# Fitting a helical minibinder to Protein yippee-like

The starting design is a 63-residue minibinder that lays its first helix across Protein yippee-like, with its second helix adding contacts alongside. All structures and binding outcomes here are computed predictions, with no measurements behind them.

Target: MKSEEPLAAADLTAAPVFRTSAIKMGRIFLDHIGGTRLFSCANCDTILTNRSELISTRFTGATGRAFLFNKVVNLQYSEVQDRVMLTGRHMVRDVSCKNCNSKLGWIYEFATEDSQRYKEGRVILERALVRESEGFEEHVPSDNS

Starting binder: QPPVTAEDVLKAAEDFIYMGNELIGALKQAAKKGELWNADVEQAYKNLMEALRELMEAIREYQ

This is the structural model for those sequences.
């Protein structure tokens, strides 16, 4: 039995318009995500995700290569937008760093083509807009044998 | 560099499968335009082949 709530990004789904100013408080509460090989905002170093959440490096965004992740924390979300992509029509939201507001990528909300549904709920971060770091060593040895 | 793990192989296999889905998407969009093979399909195909090569490398190194 787990009562884990969606990360701070999910808070935006219930927030009415009049609550947006409360989200911009002077102190920003950041979520923690551990692991090795961390990805952080290139502008402010806020931790966003880790390598274990990385699904694919073969996507493309406005700045070049982009990474698809299963789970990313510490994001702000734009309104939903229709976007026609190389693989069909999608509904997406732009994502930005919760701490510094720098644009980072987008989240797939809905894909019209069945072959594209695997992207739904998953986040693109553009490689140029994030920084990779070692974080904690991957704890379980990969057998070193 | 750390040795390749079973999780690494699994992730490479999933990436390969997902790139197959990208190719299917590109093919469907091309078909809607009356095209068999266009630049988008070509790129999706190249991504799929690269994902396959990386999966094969992961399998060899996992041994």
């Amino acid at each position: 039995m787990k009562s884990e709530e969606p990360l701070a990004a999910a808070d935006l789904t219930a927030a009415p318009v009049f609550r947006t100013s409360a989200i911009k408080m002077g102190r920003i509460f950041l979520d923690h995500i551990g692991g090795t090989r961390l990805f952080s905002c290139a502008n402010c170093d806020t931790i966003l995700t880790n390598r274990s959440e990385l699904i694919s490096t073969r996507f493309t965004g406005a700045t070049g290569r982009a990474f698809l992740f299963n789970k990313v924390v510490n994001l702000q979300y734009s309104e939903v937008q229709d976007r026609v992509m190389l693989t069909g029509r999608h509904m997406v939201r732009d994502v930005s760093c919760k701490n510094c507001n720098s644009k980072l990528g987008w989240i797939y909300e809905f894909a019209t083509e069945d072959s594209q549904r695997y992207k739904e709920g998953r986040v693109i971060l553009e490689r140029a807009l994030v920084r990779e770091s070692e974080g904690f060593e991957e704890h379980v040895p990969s057998d070193n044998s | 560099q750390p040795p390749v793990t079973a999780e690494d192989v699994l992730k490479a296999a999933e990436d390969f499968i997902y790139m197959g889905n990208e190719l299917i998407g590109a093919l469907k969009q091309a078909a809607k335009k009356g095209e068999l093979w266009n630049a988008d399909v070509e790129q999706a195909y190249k991504n799929l082949m690269e994902a396959l090569r990386e999966l094969m490398e992961a399998i060899r190194e996992y041994q």

On helix 1, binder Y18 rests against target I55 and Y118, while binder D15 and E22 pair with target R58 and K119. Helix 2 reaches target L86 and R58. Every replacement below is in the binder and is compared with the best design so far, the current lead.

## Round 1: Q29->M

Q29, on helix 1, lies against target T87 and G88. Will methionine let the binder engage the target more strongly?

Yes, the prediction is stronger binding, and M29 is kept. It touches the same residues, and binder N21 gains a hydrogen bond to target S115's backbone. A flexible, nonpolar chain may suit this patch better than an amide.

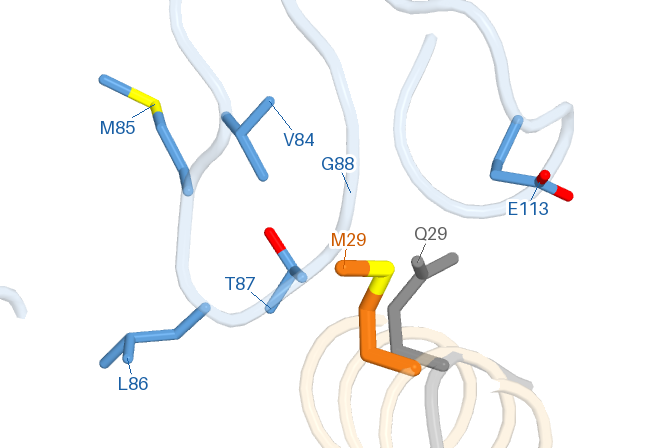
Q29->M near target T87 and G88, with the old side chain gray, the new one orange and target residues blue. In every panel, a dashed line is a polar contact in that particular model; a bond that most other predictions lack is treated as absent in the text.

## Round 2: Y18->L + M19->G + E22->K + D40->G

Y18 touches target I55, Y118 and R122, M19 meets R58 and F59, E22 pairs with K119, and D40 contacts L86. Do these replacements make the association less stable?

Yes, far less stable in the model, with no reliable pose. Lost packing and a lysine facing target K119 are plausible causes, though neither is isolated.

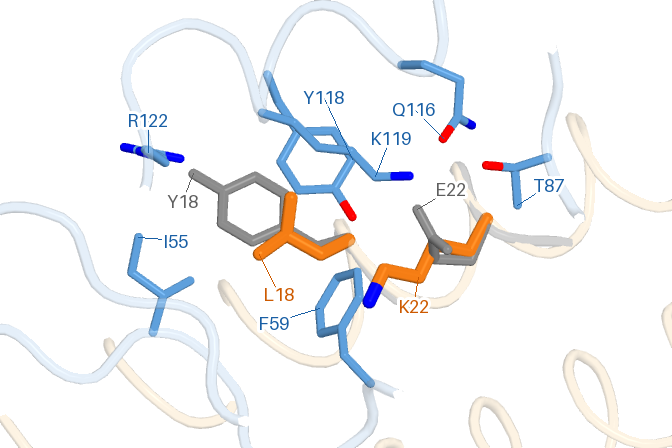
E22->K + Y18->L overlaid on the lead's pose, near target I55, Y118 and K119.

## Round 3: D15->E

D15 hydrogen-bonds to target S56 and forms a salt bridge with R58. Does glutamate weaken or strengthen the grip?

It strengthens the predicted grip, so E15 joins the current lead. Its partners are unchanged, while binder E22 and A51 lose packing against target T87 and R58, respectively. The contacts don't explain the gain.

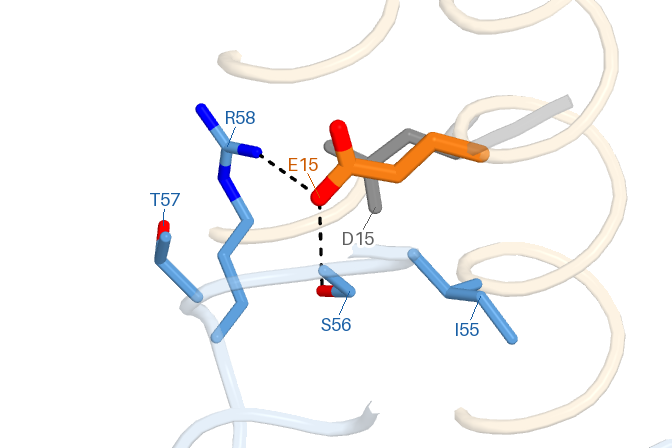
D15->E beside target S56 and R58.

## Round 4: K11->Q + Y18->F + N21->L + M29->Q

K11 and N21 hydrogen-bond to the target backbone at S52 and S115, Y18 bonds to R122, and M29 covers T87 and G88. Would this set hurt how the binder sticks?

Yes, it's predicted to hurt. Those hydrogen bonds disappear, as does binder K28's salt bridge to target E113. New bonds from Q29 to target E113 and from E15 to target T57 apparently fail to compensate.

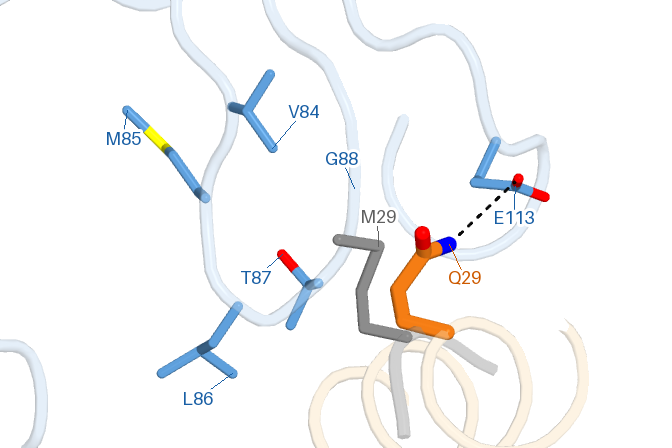
M29->Q near target T87, G88 and E113.

## Round 5: E22->D

E22 touches target F59, hydrogen-bonds to Y118 and pairs with K119. Will aspartate let the binder engage more strongly?

No, modelled binding is about as strong, and the lead stands. D22 trades target F59 for T87 but keeps both polar links, which may be why either acid serves.

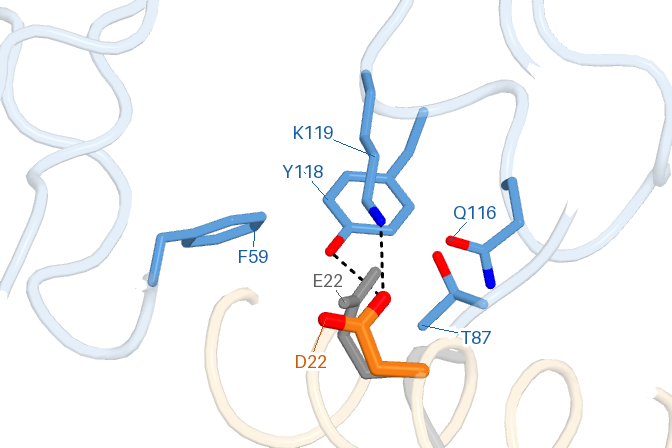
E22->D among target F59, T87, Y118 and K119.

## Round 6: I24->V

I24, on helix 1, leans on target S115. Does valine make the association less stable?

No, computed stability is about the same, and I24 stays. Valine still reaches S115, suggesting that isoleucine's extra carbon adds little.

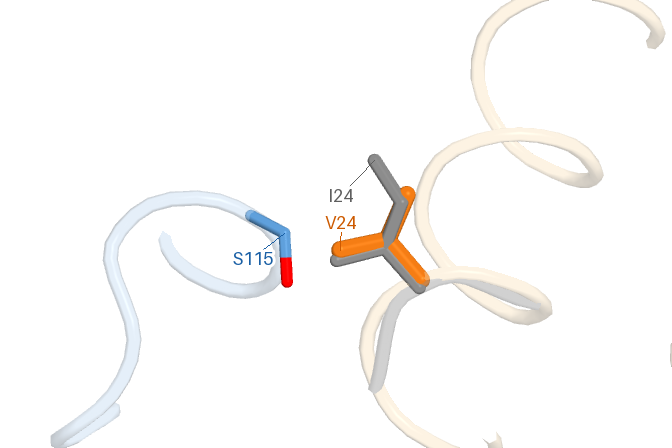
I24->V beside target S115.

## Round 7: Y18->K

Y18 sets its ring against target I55 and Y118 and hydrogen-bonds to R122. Does lysine weaken or strengthen the grip?

It greatly weakens the predicted grip, leaving no dependable pose. Lysine probably fits poorly because it removes the ring and brings positive charge to a largely nonpolar patch beside an arginine.

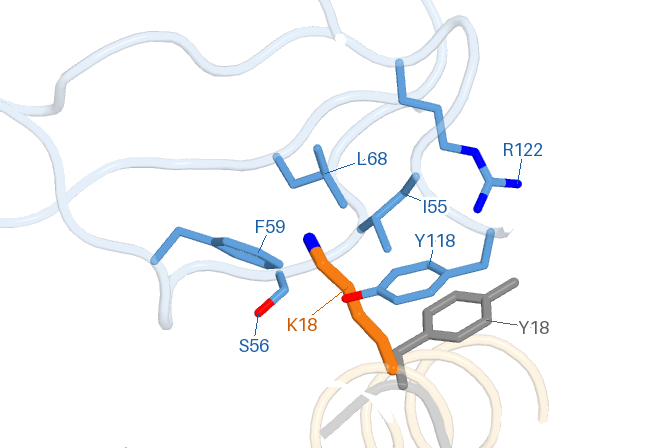
Y18->K overlaid on the lead's pose, near target I55, Y118 and R122.

## Round 8: A26->V + K28->R + A51->Q + E54->T

A26 grazes target L86 and T87, and K28 pairs with E113. On helix 2, A51 skims target R58 while E54 pairs with it. Would these replacements hurt binding?

Yes, they are expected to hurt. V26 and R28 keep the old contacts, and Q51 and T54 both hydrogen-bond to R58. Losing the salt bridge at position 54 may be the cost, but that is untested alone.

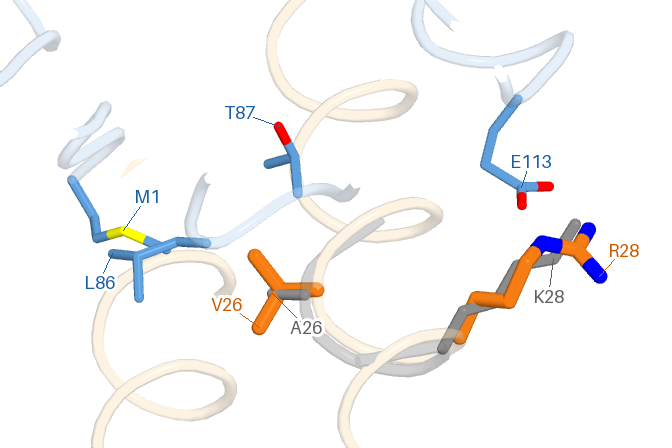
A26->V + K28->R near target L86, T87 and E113.

## Round 9: E22->D + D40->N + E50->D + E54->D

E22 pairs with target K119. On helix 2, D40 touches target L86, while E50 and E54 pair with R58. Will this combination let the binder engage more strongly?

Yes, predicted binding improves, and all four replacements carry forward. The shorter acids keep their salt bridges, and N40 adds a hydrogen bond to L86's backbone. E22->D alone made little difference, so the gain probably involves the others, though none can be singled out.

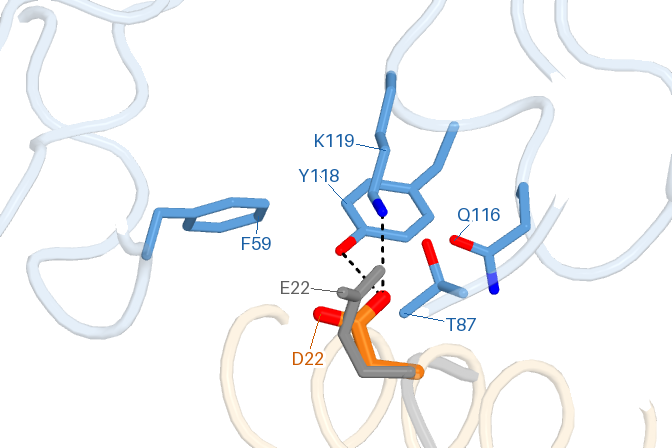
E22->D near target T87, Y118 and K119.

## Round 10: Y18->M

Y18 still contacts target I55, Y118 and R122. Does methionine make the association less stable?

Yes, the modelled association is less stable. M18 packs against I55 and Y118 but loses the bond to R122, and binder N21 loses its bond to target S115. Nonpolar bulk seems to do only part of tyrosine's job.

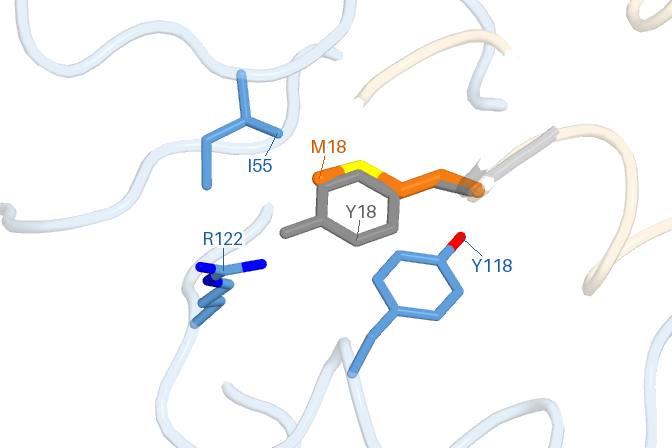
Y18->M beside target I55, Y118 and R122.

## Round 11: M29->L

M29 rests on target T87 and G88. Does leucine weaken or strengthen the grip?

It weakens the computed grip. L29 only brushes target M85, L86 and G88, and binder N40 loses its bond to L86. Branched leucine likely lacks methionine's reach.

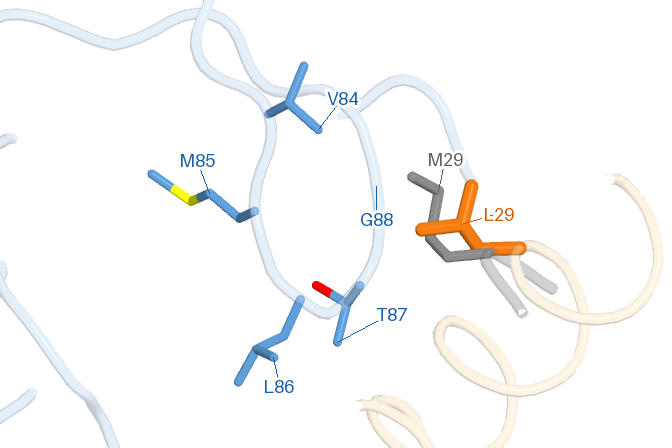
M29->L alongside target V84 through G88.

## Round 12: D50->G

D50 forms a salt bridge with target R58. Would glycine hurt how the binder sticks?

No real effect is predicted, and the lead keeps D50. G50 hydrogen-bonds to R58 through its backbone. With binder E15 and D54 also pairing with that arginine, this acid may be dispensable.

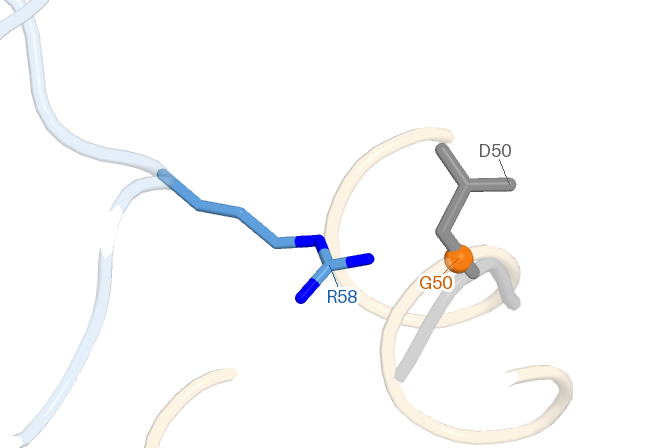
D50->G beside target R58.

## Round 13: M19->E + N21->D + A51->S + D54->H

M19, D54 and, faintly, A51 contact target R58, while N21 meets S115, Q116 and Y118. Will these replacements let the binder engage more strongly?

No, far less strongly by prediction, and its placement becomes uncertain. Aspartate lacks asparagine's hydrogen-bond donor, glutamate replaces nonpolar packing with charge, and histidine removes an acid. Any of these could contribute.

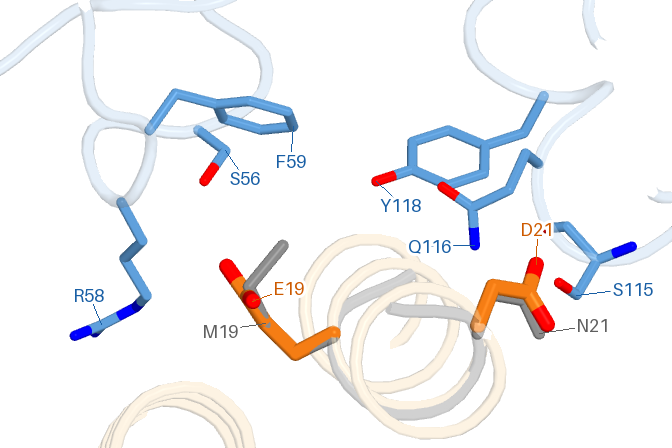
M19->E + N21->D overlaid on the lead's pose, near target R58, S115 and Y118.

## Round 14: K11->L + G25->M + A26->E + N47->F

K11 and N47 bond to the target backbone at S52 and R58, while G25 and A26 lightly touch L86 and T87. Does this set make the association less stable?

Yes, predicted stability falls sharply, and the binder sits differently. L11 has no lasting contact, M25 and E26 meet target R37, and F47 lies against R51 and L54 through T57. Larger side chains may crowd the original fit.

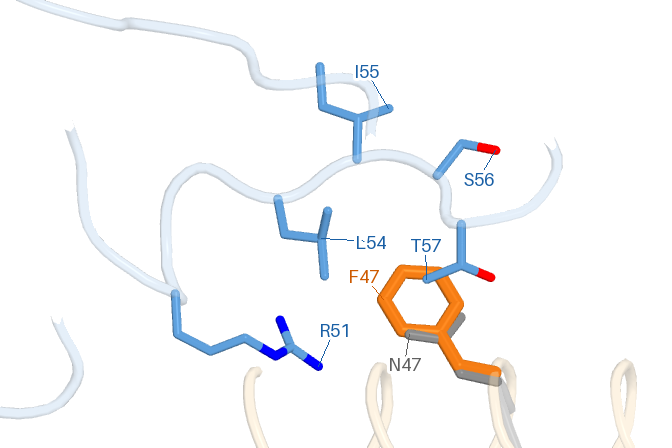
N47->F near target R51 and L54 through T57, with the lead overlaid on the variant's pose.

## Round 15: E15->W

E15 hydrogen-bonds to target S56 and pairs with R58. Does tryptophan weaken or strengthen the grip?

The modelled grip is much weaker, and no trustworthy pose emerges. A bulky, uncharged ring probably cannot replace the polar links that both acids make here.

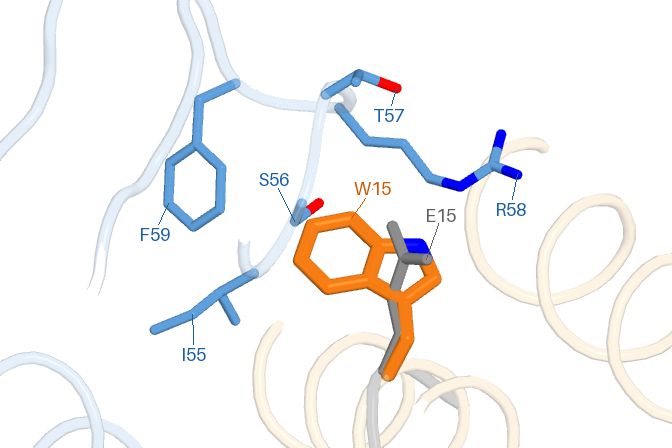
E15->W overlaid on the lead's pose, near target S56 and R58.

## Round 16: I24->Q + A26->L + M29->N + D50->R

I24 touches target S115, A26 and M29 lie by T87, and D50 pairs with R58. Would these replacements hurt binding?

Yes, they're predicted to hurt badly, leaving the pose unresolved. Lost nonpolar packing, crowding at position 26 or repulsion between binder R50 and target R58 could each play a part.

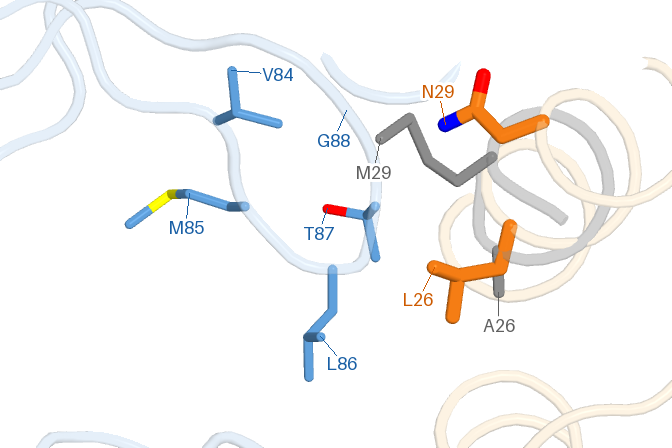
M29->N + A26->L overlaid on the lead's pose, near target L86, T87 and G88.

## Round 17: Y18->H + I24->D + G25->A + K28->A

Y18 contacts target I55, Y118 and R122, I24 and G25 sit by S115, and K28 pairs with E113. Will this set let the binder engage more strongly?

No, expected binding is far weaker, without a convincing pose. Losing tyrosine is a likely contributor, given rounds 7 and 10, but the other replacements may matter too.

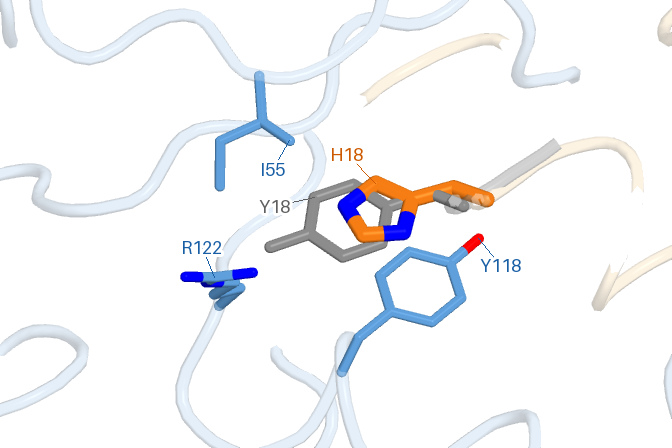
Y18->H near target I55, Y118 and R122.

## What this target wants

The best design comes from round 9 and is predicted to bind far better than the start. It carries D15->E + E22->D + Q29->M + D40->N + E50->D + E54->D.

Final binder: QPPVTAEDVLKAAEEFIYMGNDLIGALKMAAKKGELWNANVEQAYKNLMDALRDLMEAIREYQ

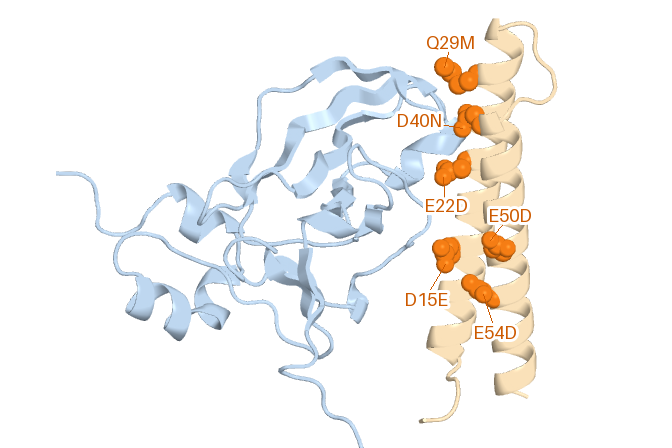
The final complex, with the target pale blue, the binder pale orange and side chains that differ from the start as orange spheres.

On helix 1, the predictions favor tyrosine at 18, packing against target I55 and Y118 while bonding to R122. They prefer glutamate at 15 for target S56 and R58, and long, unbranched methionine at 29 for T87 and G88. Either acid serves at 22, opposite target K119, and either isoleucine or valine at 24.

Support for binder K11, M19, N21, K28, N40, N47 and an acid at 54 is less direct, because these changed only in groups. Between them they supply hydrogen bonds to the target backbone, packing and complementary charges. The acid at 50 appears optional.

The predictions disfavor lysine or methionine at 18, tryptophan at 15 and leucine at 29. More tentatively, they favor keeping positions 25 and 26 small and keeping positive charge away from target R58 and K119.